Designing a nanobody against ribonuclease 3

The target is ribonuclease 3 from Acidaminococcaceae, a member of an enzyme family that cuts double-stranded RNA. The site considered here is a mostly helical surface with adjoining loop residues.

Target sequence: MKNSAGLTCCSEERKEQLKELCAGLGITMQHFELLNLALTHTSFAHETPHYPHNEHNERLEFLGDSVLGLIVSTYMFEHFPHFDEGRMTKLRAQVVCEASLYQCAKRIGLGDYLRMGNGELSSGGNKRPSILADAFEAVLGAYYLDQGFAAAQQYLLGLLEEEINAVCNGQLVMGDYKSMLQERLQHEAQYEIVYEMLDFEGPEHNRIFTSGVFINGMEYGSGKGRTKKESEQQAAREALERLKKEEPPQQ

Starting nanobody sequence: EVQLVESGGGLVQPGGSLTLSCAASGFTFSDGLMAWYRQAPGKKRELVAGINAEDTTVYADSVKGRFTISRDNAKNSVYLQMNSLRAEDTAVYYCAANKEPGNFKEGYFEYWGQGTLVTVSS

Every structure and binding effect described here is computed, not measured. Each mutant is made from the current lead, the best design so far, and compared with it. Numbering runs sequentially along each chain rather than by an antibody scheme, and CDR1, CDR2 and CDR3 are the nanobody's binding loops.

Q: How does the mutant with p.Leu33Gln and p.Lys105Val rank against the starting design in predicted binding?

A: Below it. CDR1 gains a polar side chain and CDR3 loses a positive charge. Neither this mutant nor the starting design can be placed reliably on the target, so contacts cannot explain the drop.

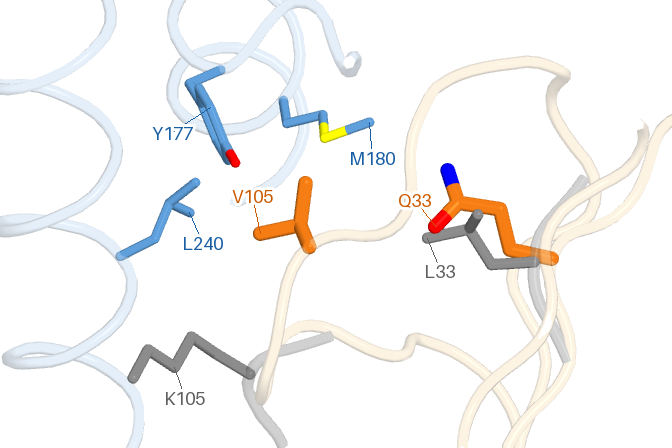
Substitutions p.Leu33Gln and p.Lys105Val, with old side chains gray, new ones orange, and target Tyr177, Met180 and Leu240 blue. These views use one predicted model apiece and draw its polar contacts as dashes; only those that persist from model to model count as bonds in the text.

Q: Do p.Gly102Ser and p.Phe104Tyr improve predicted binding, or are they a liability?

A: They are a liability. Both add a hydroxyl to CDR3, and serine allows less backbone freedom than glycine. The binding geometry remains uncertain, and so does the cause.

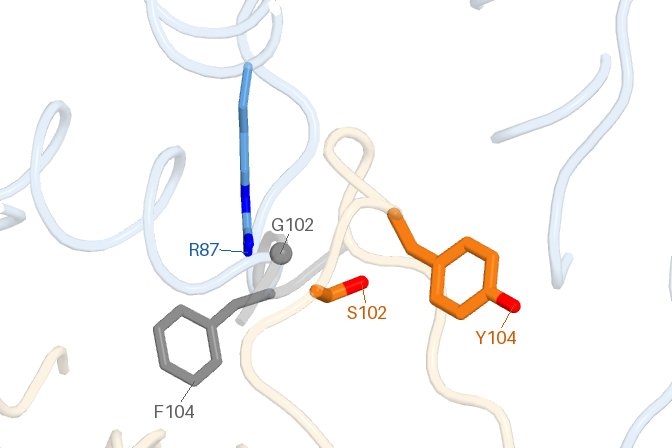
Substitutions p.Gly102Ser and p.Phe104Tyr, with target Arg87.

Q: Is modelled binding better after p.Tyr108Phe, or not?

A: No, it is worse. This CDR3 residue keeps its ring and loses only its hydroxyl. That suggests the hydroxyl is useful, though there is no dependable structure to identify a partner.

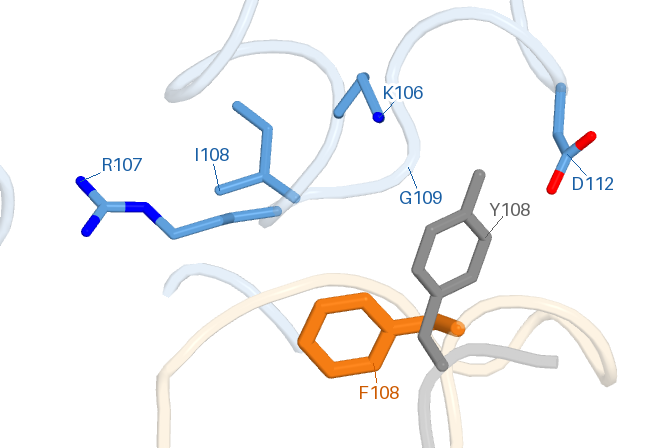
Substitution p.Tyr108Phe, with target Arg107, Gly109 and Asp112.

Q: Where does the mutant with p.Gly102Gln, p.Asn103Ile and p.Tyr108Lys rank in predicted binding?

A: Below the current lead. CDR3 trades a flexible glycine, a small amide and an aromatic ring for polar, hydrophobic and positive side chains, respectively. With its placement unresolved, none can be singled out.

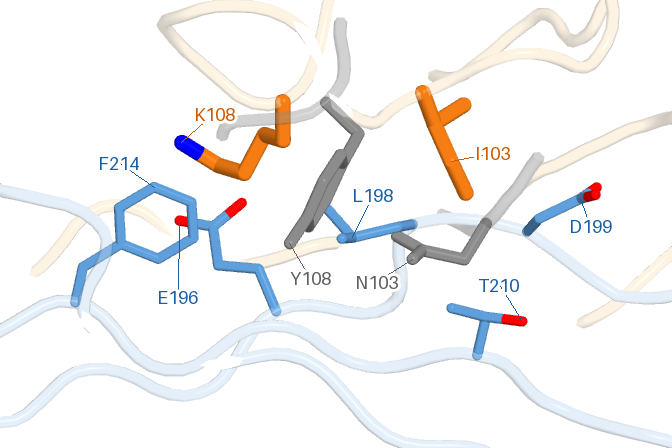
Substitutions p.Asn103Ile and p.Tyr108Lys, with target Glu196, Leu198, Asp199 and Phe214.

Q: Are p.Thr56Ile, p.Gly102Phe and p.Tyr108Glu expected to help binding or hinder it?

A: To hinder it. CDR2 and CDR3 each gain a hydrophobic side chain, and an acid replaces the CDR3 tyrosine. Again there are no trustworthy contacts to interpret, and the starting design remains the current lead.

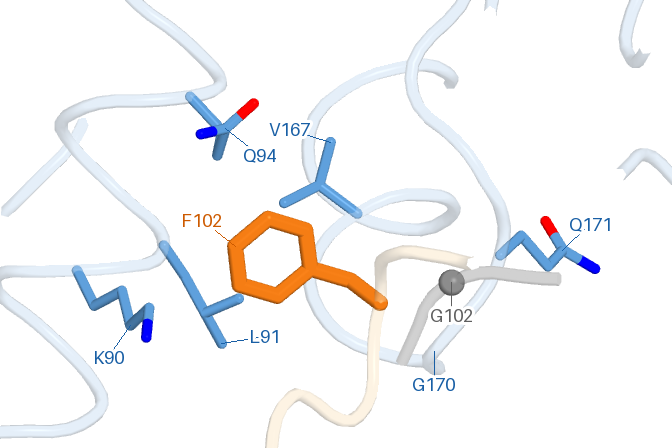
Substitution p.Gly102Phe, with target Lys90, Leu91, Gln94 and Val167.

Q: Is predicted binding better after p.Gly107Lys and p.Glu110Asp, or not?

A: Better, yes, and both CDR3 substitutions are carried forward. The nanobody now takes a well-defined position, where its Lys107 forms a salt bridge with target Asp112, a pairing of opposite charges that glycine cannot offer. Binder Asp110 has no consistent partner on the target. The lysine is therefore the likelier contributor, although the two are not tested separately.

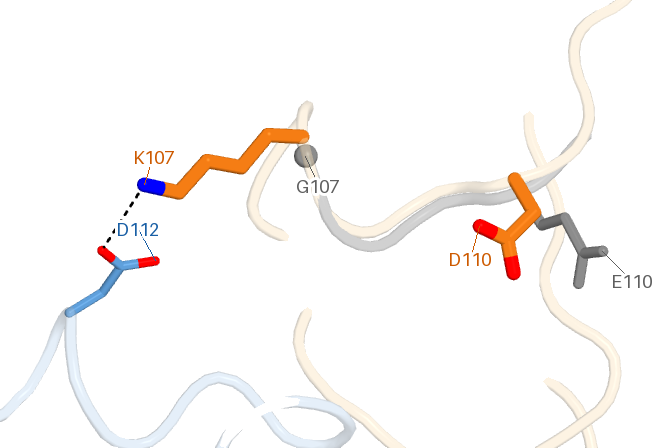
Substitutions p.Gly107Lys and p.Glu110Asp, with target Asp112.

Q: How does the mutant with p.Asp55Gly, p.Glu100Arg and p.Asn103Ala rank in computed binding?

A: Far above the current lead, which it replaces. In CDR3, the old Glu100 pairs with target Arg107. The new Arg100 instead forms a salt bridge with target Glu163 and a hydrogen bond to the backbone of Leu159, which may outweigh lying near the like charge of Arg107.

Binder Ala103 bonds backbone to backbone with target Ile108, the asparagine's former partner, and rests against Gly109 as well as Tyr113. Position 55 in CDR2 makes no lasting contact before or after. Elsewhere, binder Lys105 gains a salt bridge with target Glu20, while binder Gly102 loses its backbone bond to target Leu25. The gain belongs to the substitutions as a group.

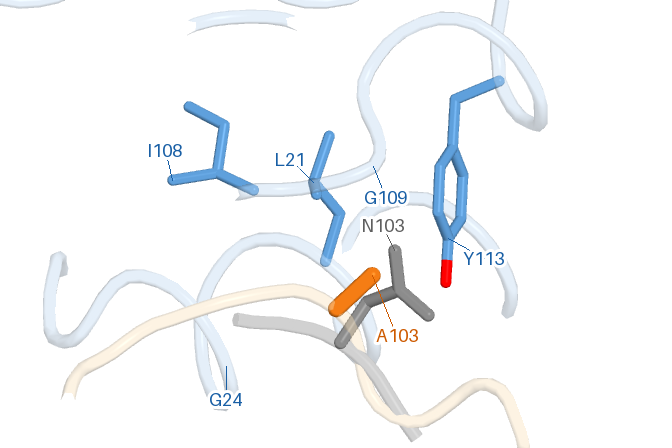
Substitution p.Asn103Ala, with target Ile108, Gly109 and Tyr113.

Q: Do p.Arg100His, p.Lys105Arg and p.Lys107Glu improve predicted binding, or are they a liability?

A: They are a large liability. Binder His100 only grazes target Arg107, losing the links to Leu159 and Glu163. Binder Glu107 puts a negative charge beside target Asp112 in place of a salt bridge, and binder Val58 leaves target Glu20. Binder Arg105 keeps the bridge to target Glu20 and adds bonds to Asp112 and Tyr113, but the poorer charge matching around it plausibly dominates.

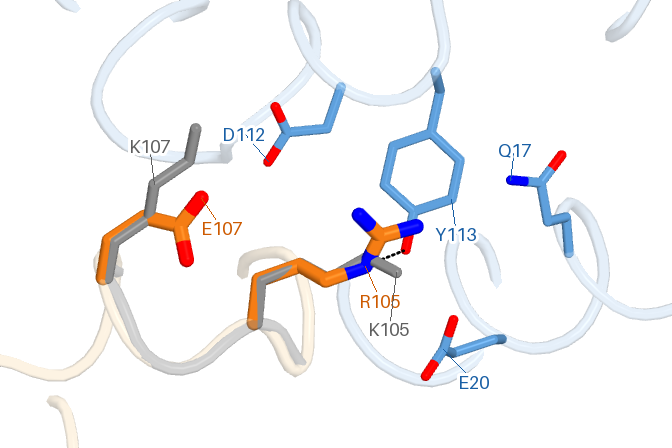
Substitutions p.Lys105Arg and p.Lys107Glu, with target Glu20, Asp112 and Tyr113.

Q: Is modelled binding better after p.Ala103Asn, or not?

A: Better, yes, so the original asparagine returns to the current lead. It hydrogen-bonds to the backbone of target Ile108, though it lacks alanine's packing against Gly109 and Tyr113. Binder Gly102 regains its backbone bond with target Leu25, and binder Arg100 adds a salt bridge to target Glu162. Some packing is lost, from binder Asn52 and Thr56 against target Ala23 and from binder Val58 against target Glu20. The amide may seat CDR3 in a way that favors its neighbors' polar bonds.

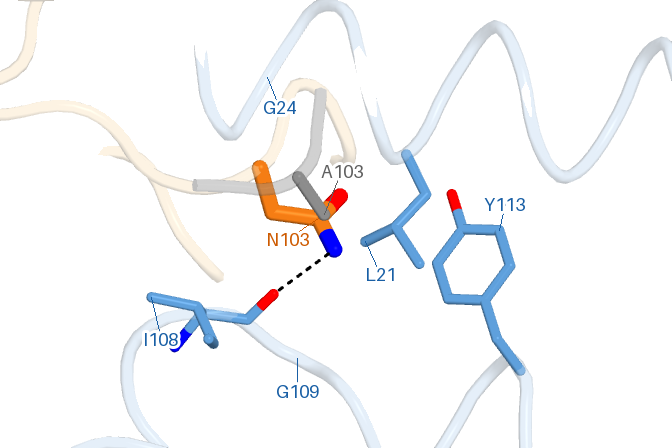
Substitution p.Ala103Asn, with target Ile108, Gly109 and Tyr113.

Q: Where does p.Arg100Tyr rank in predicted binding?

A: Far below the current lead. The tyrosine lies against target Arg107 but loses the salt bridges to Glu162 and Glu163 and the hydrogen bond to Leu159. New packing by binder Thr56, Pro101 and Asn103 does not compensate, suggesting that charge matters more here than bulk.

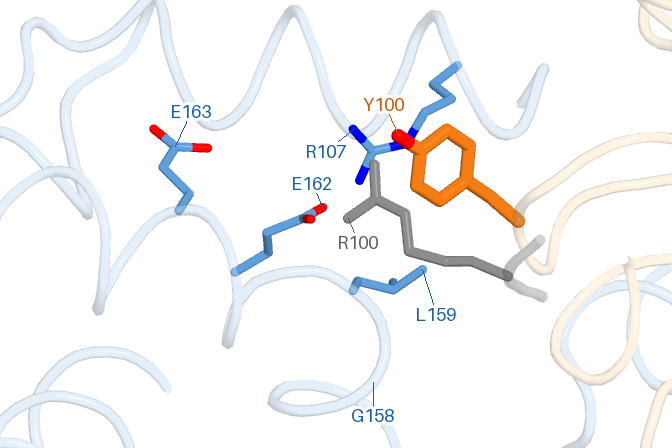
Substitution p.Arg100Tyr, with target Arg107, Leu159, Glu162 and Glu163.

Q: Is p.Arg100Ser expected to improve binding, or to be a liability?

A: A large liability. The short, neutral serine keeps none of arginine's contacts, although binder Thr56 now meets target Ala23. Relieving the repulsion from target Arg107 seems to be worth much less than reaching the target's glutamates.

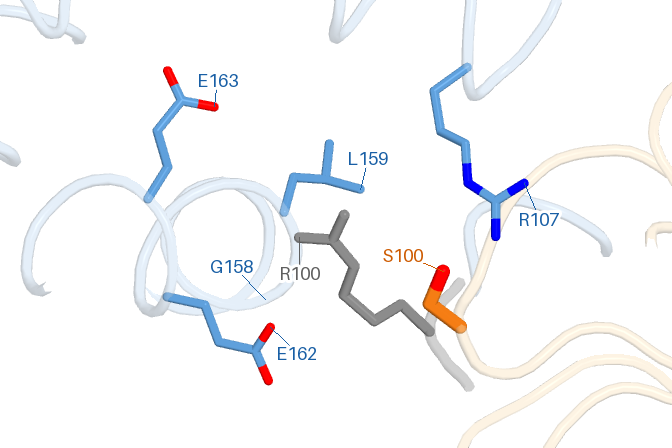
Substitution p.Arg100Ser, with target Arg107, Leu159, Glu162 and Glu163.

Q: Is computed binding better after p.Lys105Arg, or not?

A: No, it is worse. Like lysine, the arginine pairs with target Glu20 and lies against Tyr113. It also turns packing against target Asp112 into a salt bridge, and binder Thr56 gains contact with target Ala23. These contacts do not explain the decline.

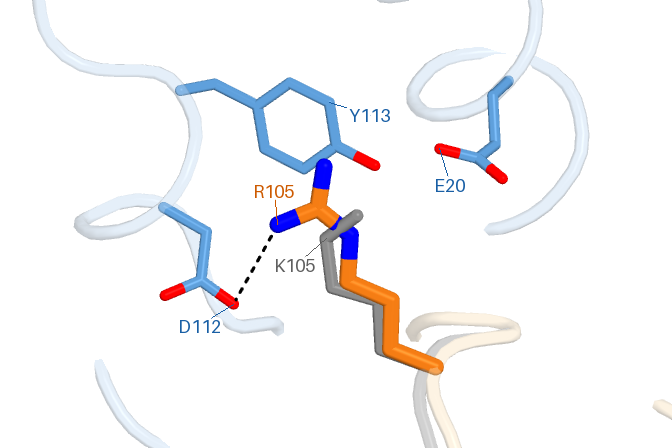
Substitution p.Lys105Arg, with target Glu20, Asp112 and Tyr113.

Q: How does the mutant with p.Gly32Ala, p.Glu54Tyr and p.Asn103Ser rank in predicted binding?

A: Far below the current lead. Position 32 in CDR1 has no stable contact either way, while Tyr54 in CDR2 settles against target Gly26, which the glutamate only brushes. Binder Ser103 holds target Ile108 through its own backbone, and binder Gly102 loses its bond to target Leu25, as happens with alanine at 103. Poorer seating of CDR3 may outweigh added packing elsewhere, but no substitution is isolated.

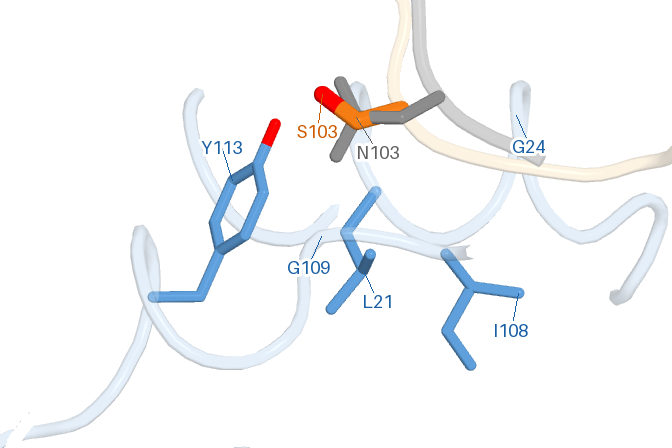
Substitution p.Asn103Ser, with target Ile108, Gly109 and Tyr113.

Q: Do p.Leu33Gln, p.Asn52Met and p.Lys105His help modelled binding or harm it?

A: They harm it greatly. In the current lead, binder Leu33 rests on target Gly24, binder Asn52 hydrogen-bonds to the backbone of target Ala23, and binder Lys105 pairs with target Glu20. Polar glutamine, nonpolar methionine and mostly neutral histidine seem ill suited to those respective roles, but the mutant's placement is too uncertain to show new contacts.

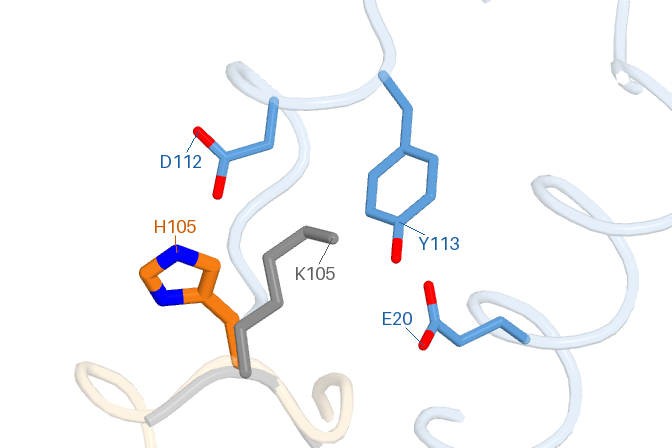
Substitution p.Lys105His, with target Glu20, Asp112 and Tyr113.

Q: Is predicted binding better after p.Pro101Val, p.Phe104Ser and p.Tyr108Gln, or not?

A: No, it is far worse. In the current lead, binder Pro101 sits against target Leu25, and binder Phe104 covers target Ala23 and Gly24. Binder Tyr108 lies over target Gly109 and Asp112, hydrogen-bonding to the latter. Removing these rings probably costs both packing and loop shape, though the mutant has no reliable binding geometry to confirm it.

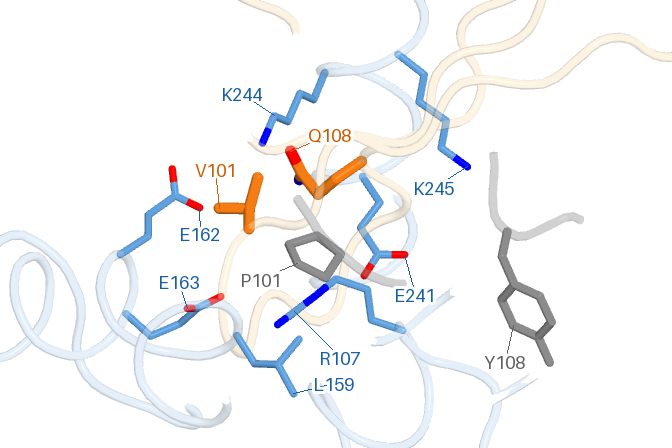
Substitutions p.Pro101Val and p.Tyr108Gln, with target Arg107, Leu159, Glu162 and Glu163.

Q: Where does the mutant with p.Asn52Phe, p.Arg100Trp and p.Pro101Ile rank in computed binding?

A: Far below the current lead. Hydrophobic side chains replace the amide that bonds to target Ala23, the charge that pairs with Glu162 and Glu163, and the proline that meets Leu25. Lost polar bonds are a plausible cause, but this mutant cannot be positioned with confidence.

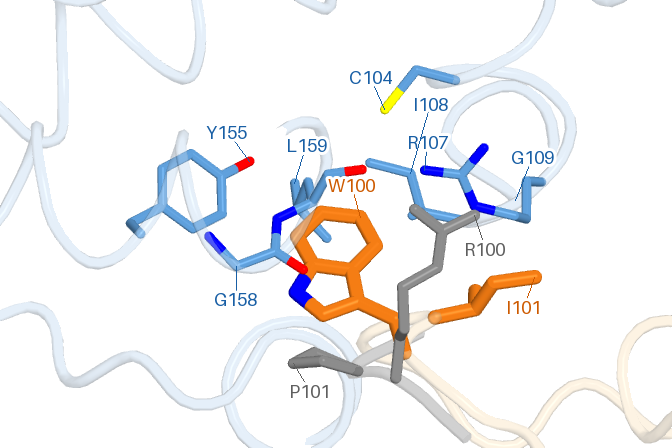
Substitutions p.Arg100Trp and p.Pro101Ile, with target Arg107, Tyr155 and Leu159.

The best design overall carries p.Asp55Gly, p.Glu100Arg, p.Gly107Lys and p.Glu110Asp. It is predicted to bind far better than the start, with a confidently modelled interface.

Final nanobody sequence: EVQLVESGGGLVQPGGSLTLSCAASGFTFSDGLMAWYRQAPGKKRELVAGINAEGTTVYADSVKGRFTISRDNAKNSVYLQMNSLRAEDTAVYYCAANKRPGNFKEKYFDYWGQGTLVTVSS

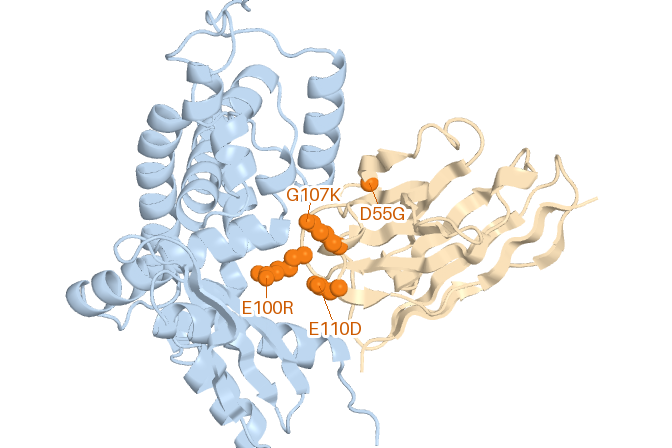
The final complex, with the target pale blue, the binder pale orange and side chains that differ from the start as orange spheres.

The predictions favor a binder whose CDR3 brings positive charges to the target's acids. The clearest case is binder Arg100, which reaches target Glu162 and Glu163. Lysine is preferred to arginine at binder position 105, facing target Glu20. Binder Lys107 appears to suit target Asp112, though that evidence comes from combined substitutions.

Between these charges, the predictions favor a close fit to the target's backbone. Binder Asn103 bonds to target Ile108, binder Gly102 to target Gly24 and Leu25, and binder Asn52 to target Ala23. Binder Leu33, Pro101, Phe104 and Tyr108 supply nonpolar and aromatic packing, with the tyrosine also bonding to target Asp112. Of these, only positions 103 and 108 are tested alone. The changes to avoid, on these predictions, are removing the positive charge at binder position 100, placing an acid beside target Asp112, shortening binder Asn103, and stripping CDR3 of its rings or the Tyr108 hydroxyl.